A tyrosine on a surface loop is the landmark of this site on the NlpC/P60 domain-containing protein from a Verrucomicrobiota bacterium. Near it lie a second tyrosine, a tryptophan and several basic side chains. The binder was a helical minibinder of 71 residues. Every structure and binding outcome here came from computational prediction, and none was measured at the bench.

Target sequence: MSGKTARLRFGKAAAPKNAPLAIKRAIWAANQLRHKRYRYGGGHKSFDDRGYDCSGTISYVLGAAGLISSPMSSTEFRNYGDRGLGRWITIYAREGHTFAVIAGLRLDTTPYDRYTGKWAPRWQTIYRPPRGFDARHPIGL

Starting binder sequence: MTPQDQVAEAFNAALKIIFAYEDDGVNDPRELRRLRRLIRRLKRLRRRYGRQLPDGLSDLIAVADEFLARQ

In the starting model, binder helix 1 lay across the target's aromatic residues. A8 and N12 met target Y40, F11 reached target Y38, Y40 and W119, and E22 and D23 formed salt bridges with target R37. From binder helix 3, D55 paired with target R94 and L60 leaned on target W119. Each trial was built on the best design so far, which I call the parent, and all replacements were in the binder.

Trial 1 made Q4->F/D59->F, and computed binding went down. Q4 in helix 1 had only grazed target Y40, as D59 in helix 3 had target W119. Phenylalanines might in principle have stacked against those rings, but the variant could not be placed on the target with confidence, so there were no new contacts to explain the loss. The starting design stayed the parent.

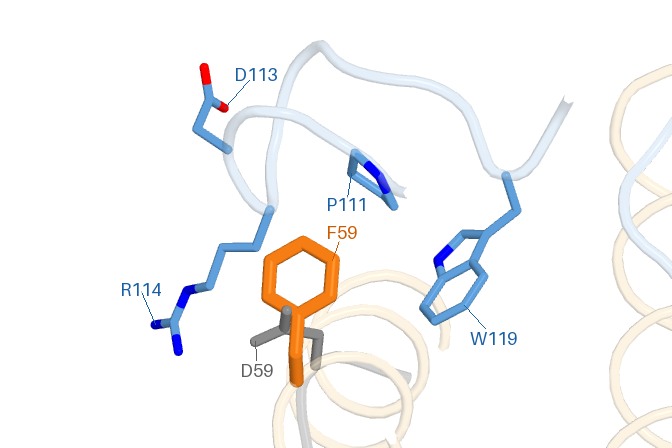
D59->F laid onto the parent's pose, with the old side chain in gray, the new one in orange, and target P111, D113, R114 and W119 in blue. The close-ups each come from a single predicted structure, whose polar contacts are dashed; only those that persist from model to model count as bonds in the text.

Trial 2 made F19->W/G56->A, and predicted binding was greatly improved. In helix 1, F19 had rested against target R37 and W119, while W19 kept only R37. In helix 3, G56 had brushed target W119, and A56 lightly reached target Y38 too. Elsewhere, binder Q4 gained a hydrogen bond to target Y40, and the backbone of binder D55 gained one to the backbone of target G96. An indole offers arginine a broader face, and alanine steadies a helix better than glycine does, so either replacement could have contributed. Both were carried forward.

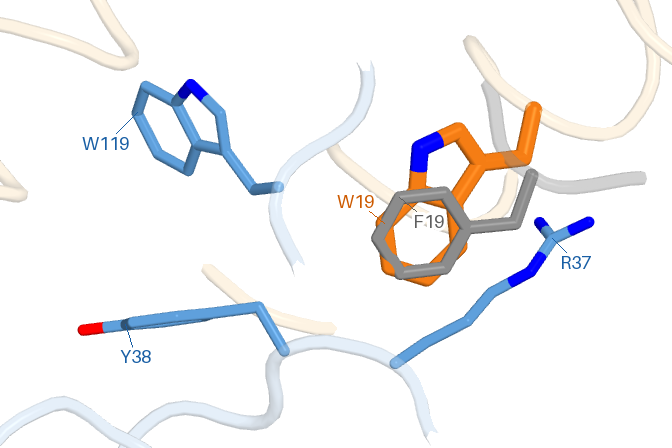
F19->W beside target R37, Y38 and W119.

In trial 3, F11->Q/A56->E sent computed binding sharply down. F11 had sat among target Y38, Y40 and W119, with A56 at the edge of the same cluster, and the variant had no reliable bound arrangement. Removing a ring from this aromatic patch and pushing a carboxylate toward it are both plausible causes. Neither replacement was kept.

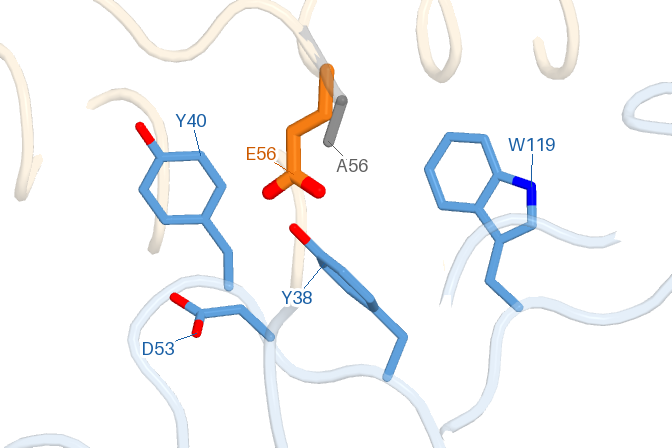
A56->E superimposed on the parent's pose, with target Y38, Y40, D53 and W119.

Trial 4 changed the loop before helix 3 with L53->R/P54->D, and computed binding went up. L53 had made only glancing contact with target Y40, whereas R53 lay against target E95, a suitable charge match although no salt bridge was modelled. P54 had touched target Y40 and G96, and D54 stayed against Y40 while adding a hydrogen bond to it. Binder E22 also gained a hydrogen bond to target Y112, and binder Q4 lost its bond to target Y40. Polar side chains seem to suit this rim of the site, though their separate shares are unknown. This variant became the parent.

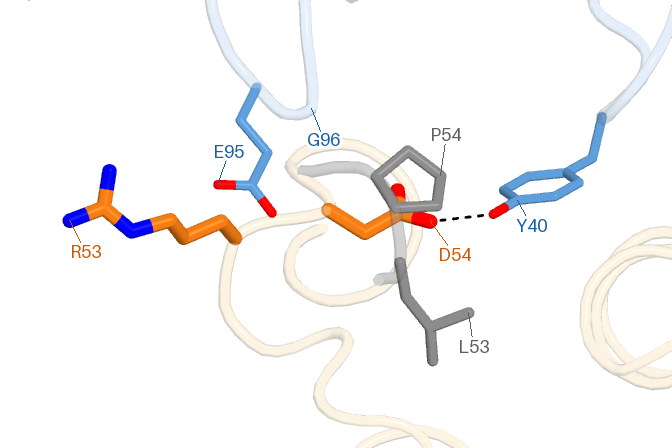
L53->R/P54->D with target Y40, E95 and G96.

Trial 5, A8->V/A56->L, was expected to hurt binding badly. In the new parent both alanines sat against target Y40, one from helix 1 and one from helix 3. With the larger side chains, no dependable complex emerged. My reading is that at least one of these positions had room for little more than a methyl group. Both alanines stayed.

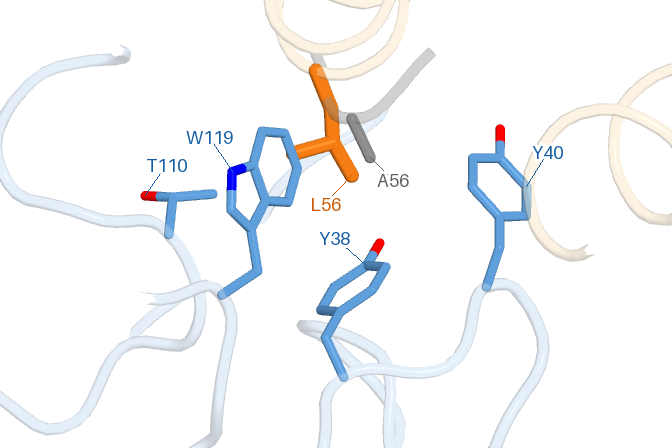
A56->L among target Y38, Y40, T110 and W119.

Trial 6 tested F11->Y alone, and predicted binding was reduced. Y11 touched target Y38, Y40 and W119 just as F11 had, so the contacts do not explain the difference. Possibly the added hydroxyl was shielded from water without finding a hydrogen bond partner, a common cost of tyrosine in a nonpolar spot. The parent kept F11.

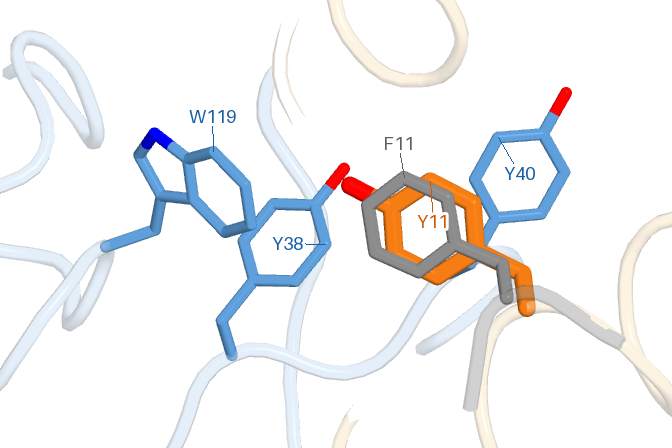
F11->Y with target Y38, Y40 and W119.

With R53->K/L60->E in trial 7, computed binding went far down. Loop residue R53 had lain against target E95, and L60 in helix 3 against target W119. The variant's placement was too uncertain to read contacts from. Lysine preserves the positive charge, while glutamate puts an acid where a hydrocarbon had covered an indole, so I suspect position 60, though the trial did not isolate it. The pair was dropped.

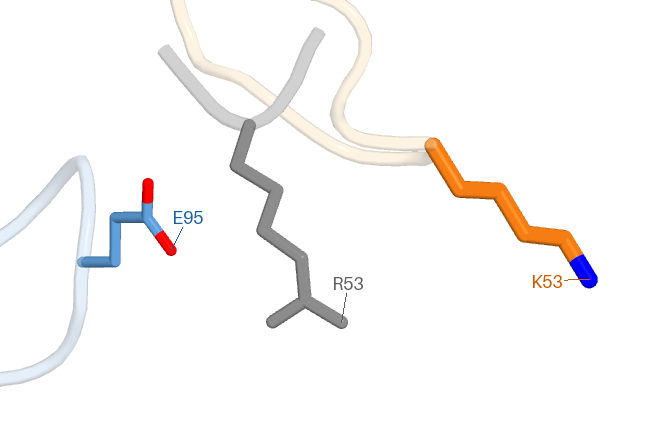
R53->K overlaid on the parent's pose, next to target E95.

Trial 8 made V7->I in helix 1, which reduced predicted binding. Valine and isoleucine both rested on target Y40, and no change in contacts accounts for the result. The extra carbon may have fitted awkwardly beside a ring already surrounded by binder side chains. V7 was retained.

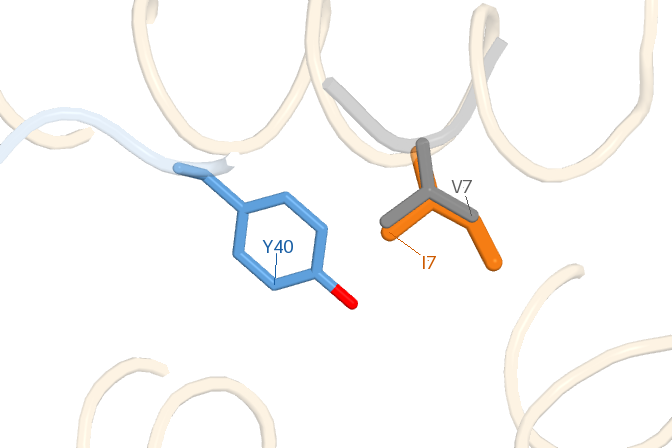
V7->I next to target Y40.

Trial 9 combined V7->E/D59->Y, and predicted binding was strongly reduced. E7 kept valine's contact with target Y40 and added a hydrogen bond to it, while Y59 lay against target W119 as D59 did in the parent. However, binder A8 came away from target Y40, and the backbone hydrogen bond between binder D55 and target G96 disappeared. This suggests that a locally reasonable contact came at the price of shifting the binder in its seat. The parent was unchanged.

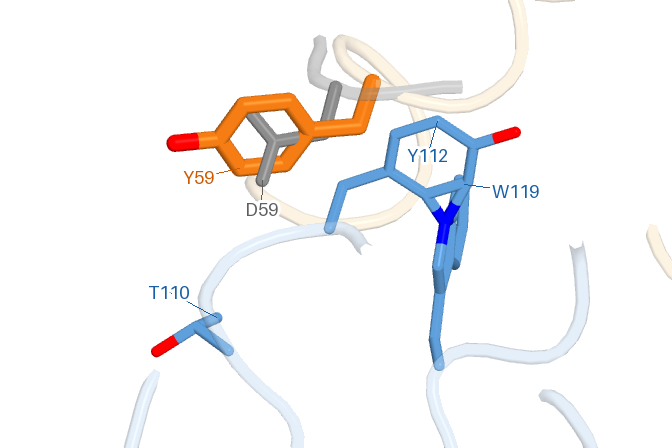
D59->Y with target T110, Y112 and W119.

In trial 10, F11->M/D59->Y took computed binding down by a large margin. F11 had spanned target Y38, Y40 and W119, and D59 had adjoined target W119, but the variant gave no trustworthy complex for comparison. Methionine is hydrophobic yet lacks a flat, rigid face, and tyrosine at 59 adds bulk while removing an acid near a basic surface. Either could have mattered, and both were discarded.

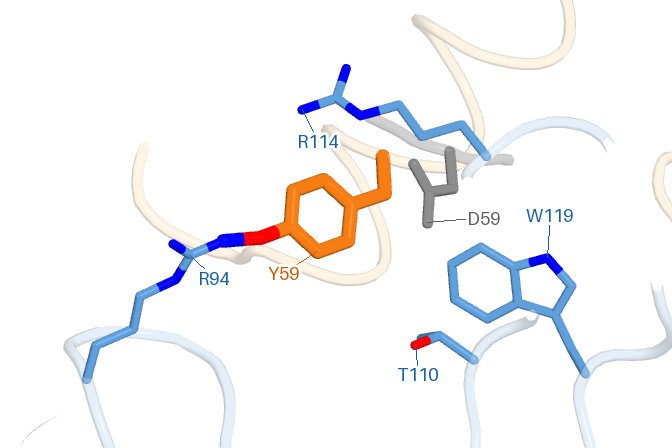
D59->Y with target R94, T110, R114 and W119.

Trial 11 paired F11->Y/D59->G and was expected to hurt binding severely. The parent's contacts from F11 to the aromatic cluster and from D59 to target W119 gave way to an uncertain placement. Since F11->Y alone had cost less in trial 6, the glycine probably added to the damage, perhaps by loosening helix 3 and leaving target W119 less covered. The parent stood.

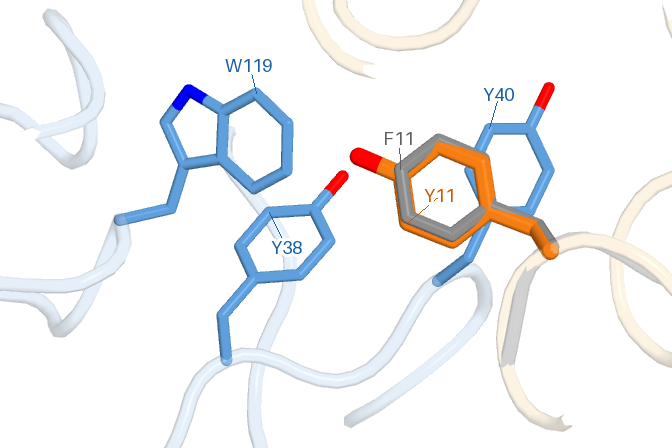
F11->Y laid onto the parent's pose, amid target Y38, Y40 and W119.

Trial 12 made N12->L/D54->F, and computed binding went steeply down. Both original residues had touched target Y40 and hydrogen-bonded to it, N12 from helix 1 to its backbone and D54 from the loop. Neither new side chain can make such a bond, which may be why no convincing bound model resulted. Both replacements were set aside.

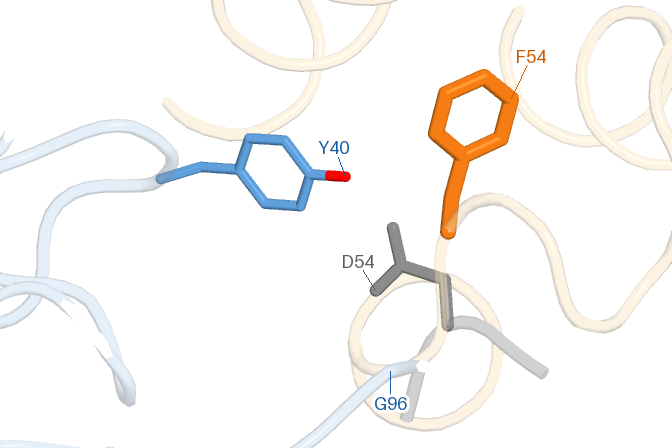
D54->F superimposed on the parent's pose, near target Y40 and G96.

Trial 13 tried N12->Y by itself, and predicted binding was greatly reduced. With asparagine's hydrogen bond to the backbone of target Y40 removed, the binder had no well-defined position, and here the loss belonged to a single replacement. A bond to backbone demands a particular reach and angle, which the short amide presumably supplied and the bulky phenol could not. N12 stayed.

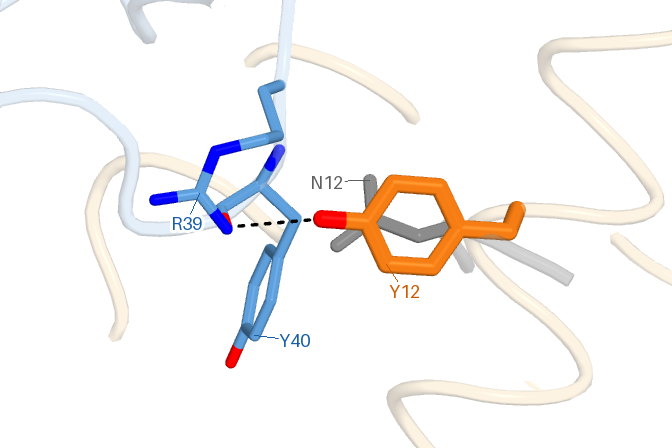
N12->Y beside target R39 and Y40.

In trial 14, D55->E/L60->D in helix 3 was expected to hurt binding a great deal. D55 had formed a salt bridge with target R94, bonded through its backbone to target G96 and touched target H97, while L60 had covered target W119. The variant could not be reliably positioned. The longer acid at 55 may have upset that geometry, but this trial also shared with trial 7 an acid in place of L60, making that a reasonable suspect. Neither change was kept.

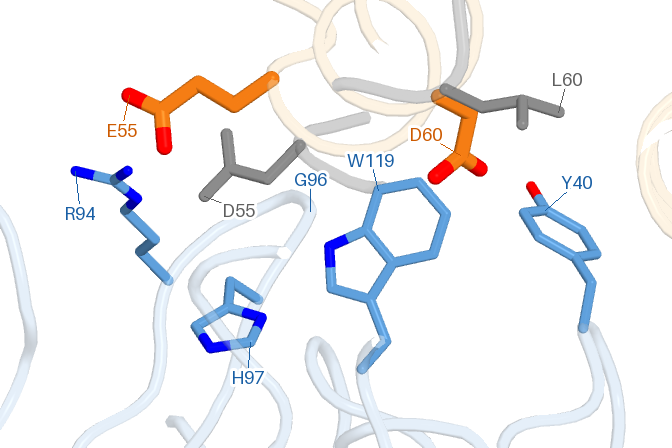
D55->E/L60->D overlaid on the parent's pose, with target Y40, R94, G96, H97 and W119.

Trial 15 made V63->I in helix 3, which improved predicted binding. V63 had rested against target Y112, and I63 held that contact while extending to target W119. The extra carbon likely filled spare space between the two rings. The same replacement had reached no new partner at position 7, so its value evidently depended on the surroundings. I63 joined the parent.

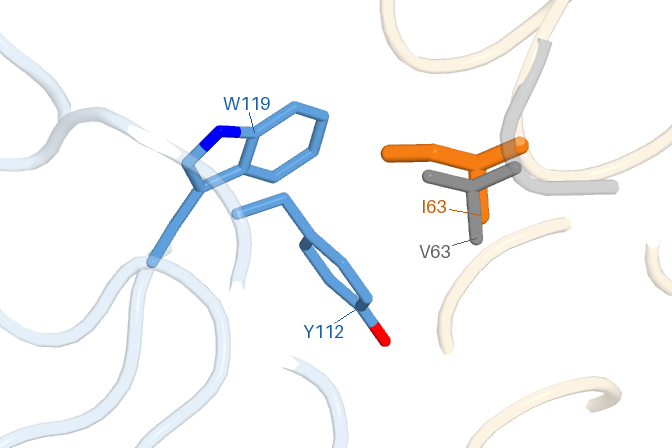
V63->I with target Y112 and W119.

Trial 16 made W19->F, restoring the starting residue, and computed binding went down heavily. In this parent W19 lay against target R37, Y38 and K118 and hydrogen-bonded to target Y112, whereas F19 retained only R37. Binder E22 lost its salt bridge to target K118, and binder D55 lost its packing against target G96. Binder R53 left target E95 and ended up near the like charge of target R94. The indole's size and NH group appear to have helped set the position of the whole binder, and W19 was kept.

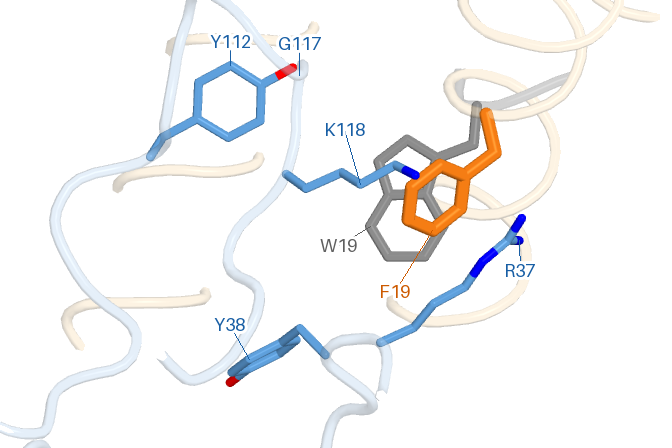
W19->F with target R37, Y38, Y112, G117 and K118.

With W19->R in trial 17, predicted binding was reduced. R19 still touched target R37 and, in place of tryptophan's other contacts, hydrogen-bonded to the backbones of target Y38 and W119. It also brought a positive charge close to target R37. Binder D55 lost its hold on target G96, and binder A56 came off target Y40. The new bonds may explain why arginine cost less than phenylalanine, but tryptophan remained in the parent.

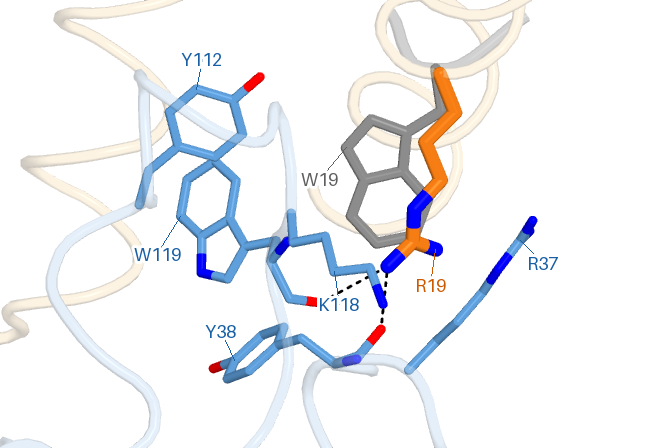
W19->R among target R37, Y38, Y112, K118 and W119.

Trial 18 made F11->M/R51->N, and computed binding went down. M11 kept target Y40 but no longer reached target Y38 or W119 as F11 had. In the binder loop, R51 had hydrogen-bonded to target Y40, while the shorter N51 found no consistent partner. Each replacement gave something up, so the loss cannot be assigned to just one, and neither was adopted.

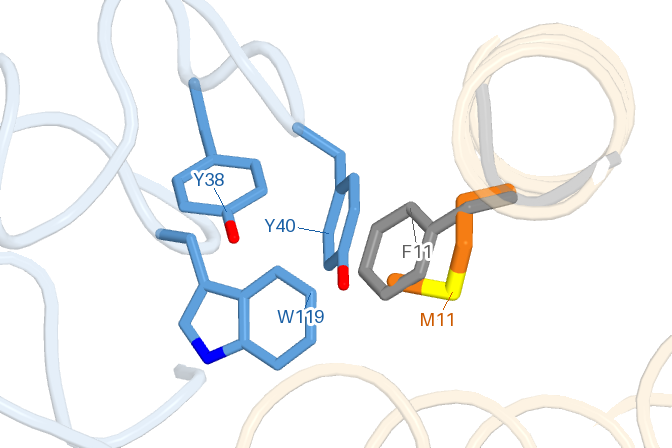
F11->M with target Y38, Y40 and W119.

Trial 19, Q4->F/W19->F, was expected to hurt binding. F4 settled against target Y40 and G41, where Q4 had only skimmed Y40. F19 again kept only target R37, and the contacts of binder E22 with target K118 and binder R53 with target E95 vanished, as did the packing of binder D55 against target G96. The drop was smaller than for W19->F alone, suggesting that F4 partly compensated in this background. The parent was retained.

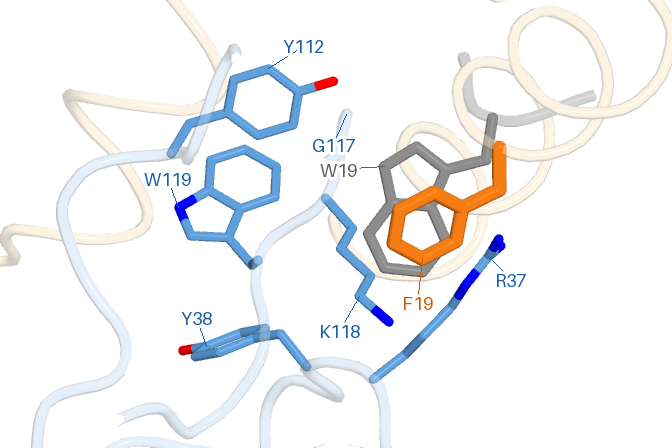
W19->F with target R37, Y38, Y112, G117, K118 and W119.

The best design overall came from trial 15 and carried F19->W/L53->R/P54->D/G56->A/V63->I. Its predicted binding was greatly improved over the start, and its interface was modelled with confidence.

Final binder sequence: MTPQDQVAEAFNAALKIIWAYEDDGVNDPRELRRLRRLIRRLKRLRRRYGRQRDDALSDLIAIADEFLARQ

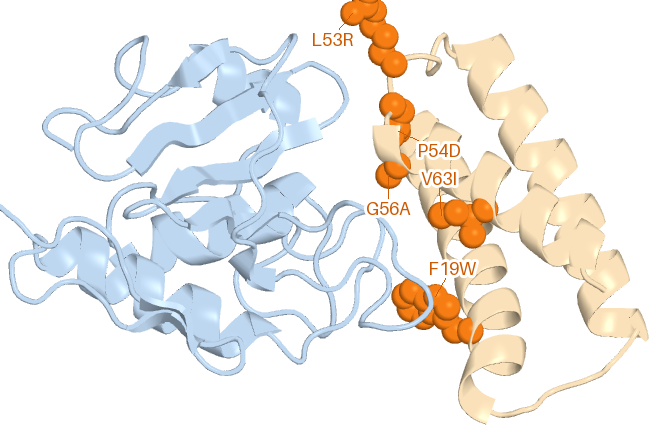
The whole final complex, with the target in pale blue, the binder in pale orange and the side chains that differ from the start as orange spheres.

The predictions favor a binder that surrounds target Y40 closely, with compact side chains at 7, 8 and 56 and hydrogen bonds from N12, R51 and D54. They favor phenylalanine at 11 to span target Y38, Y40 and W119, and aliphatic L15, L60 and I63 over target W119, with I63 also meeting target Y112. At 19 they prefer tryptophan, which combines broad packing with a hydrogen bond to target Y112. Around this core the favored design matches charges: binder E22, D23 and D55 face target K118, R37 and R94, and binder R53 lies by target E95.

The clearest things to avoid, judging from single replacements, are tyrosine at 11 or 12, isoleucine at 7, and phenylalanine or arginine at 19. With less certainty, because they were tried only in pairs, the predictions also disfavor acids at 60, larger residues at 8 and 56, nonaromatic residues at 11, and aromatics or glycine at 59.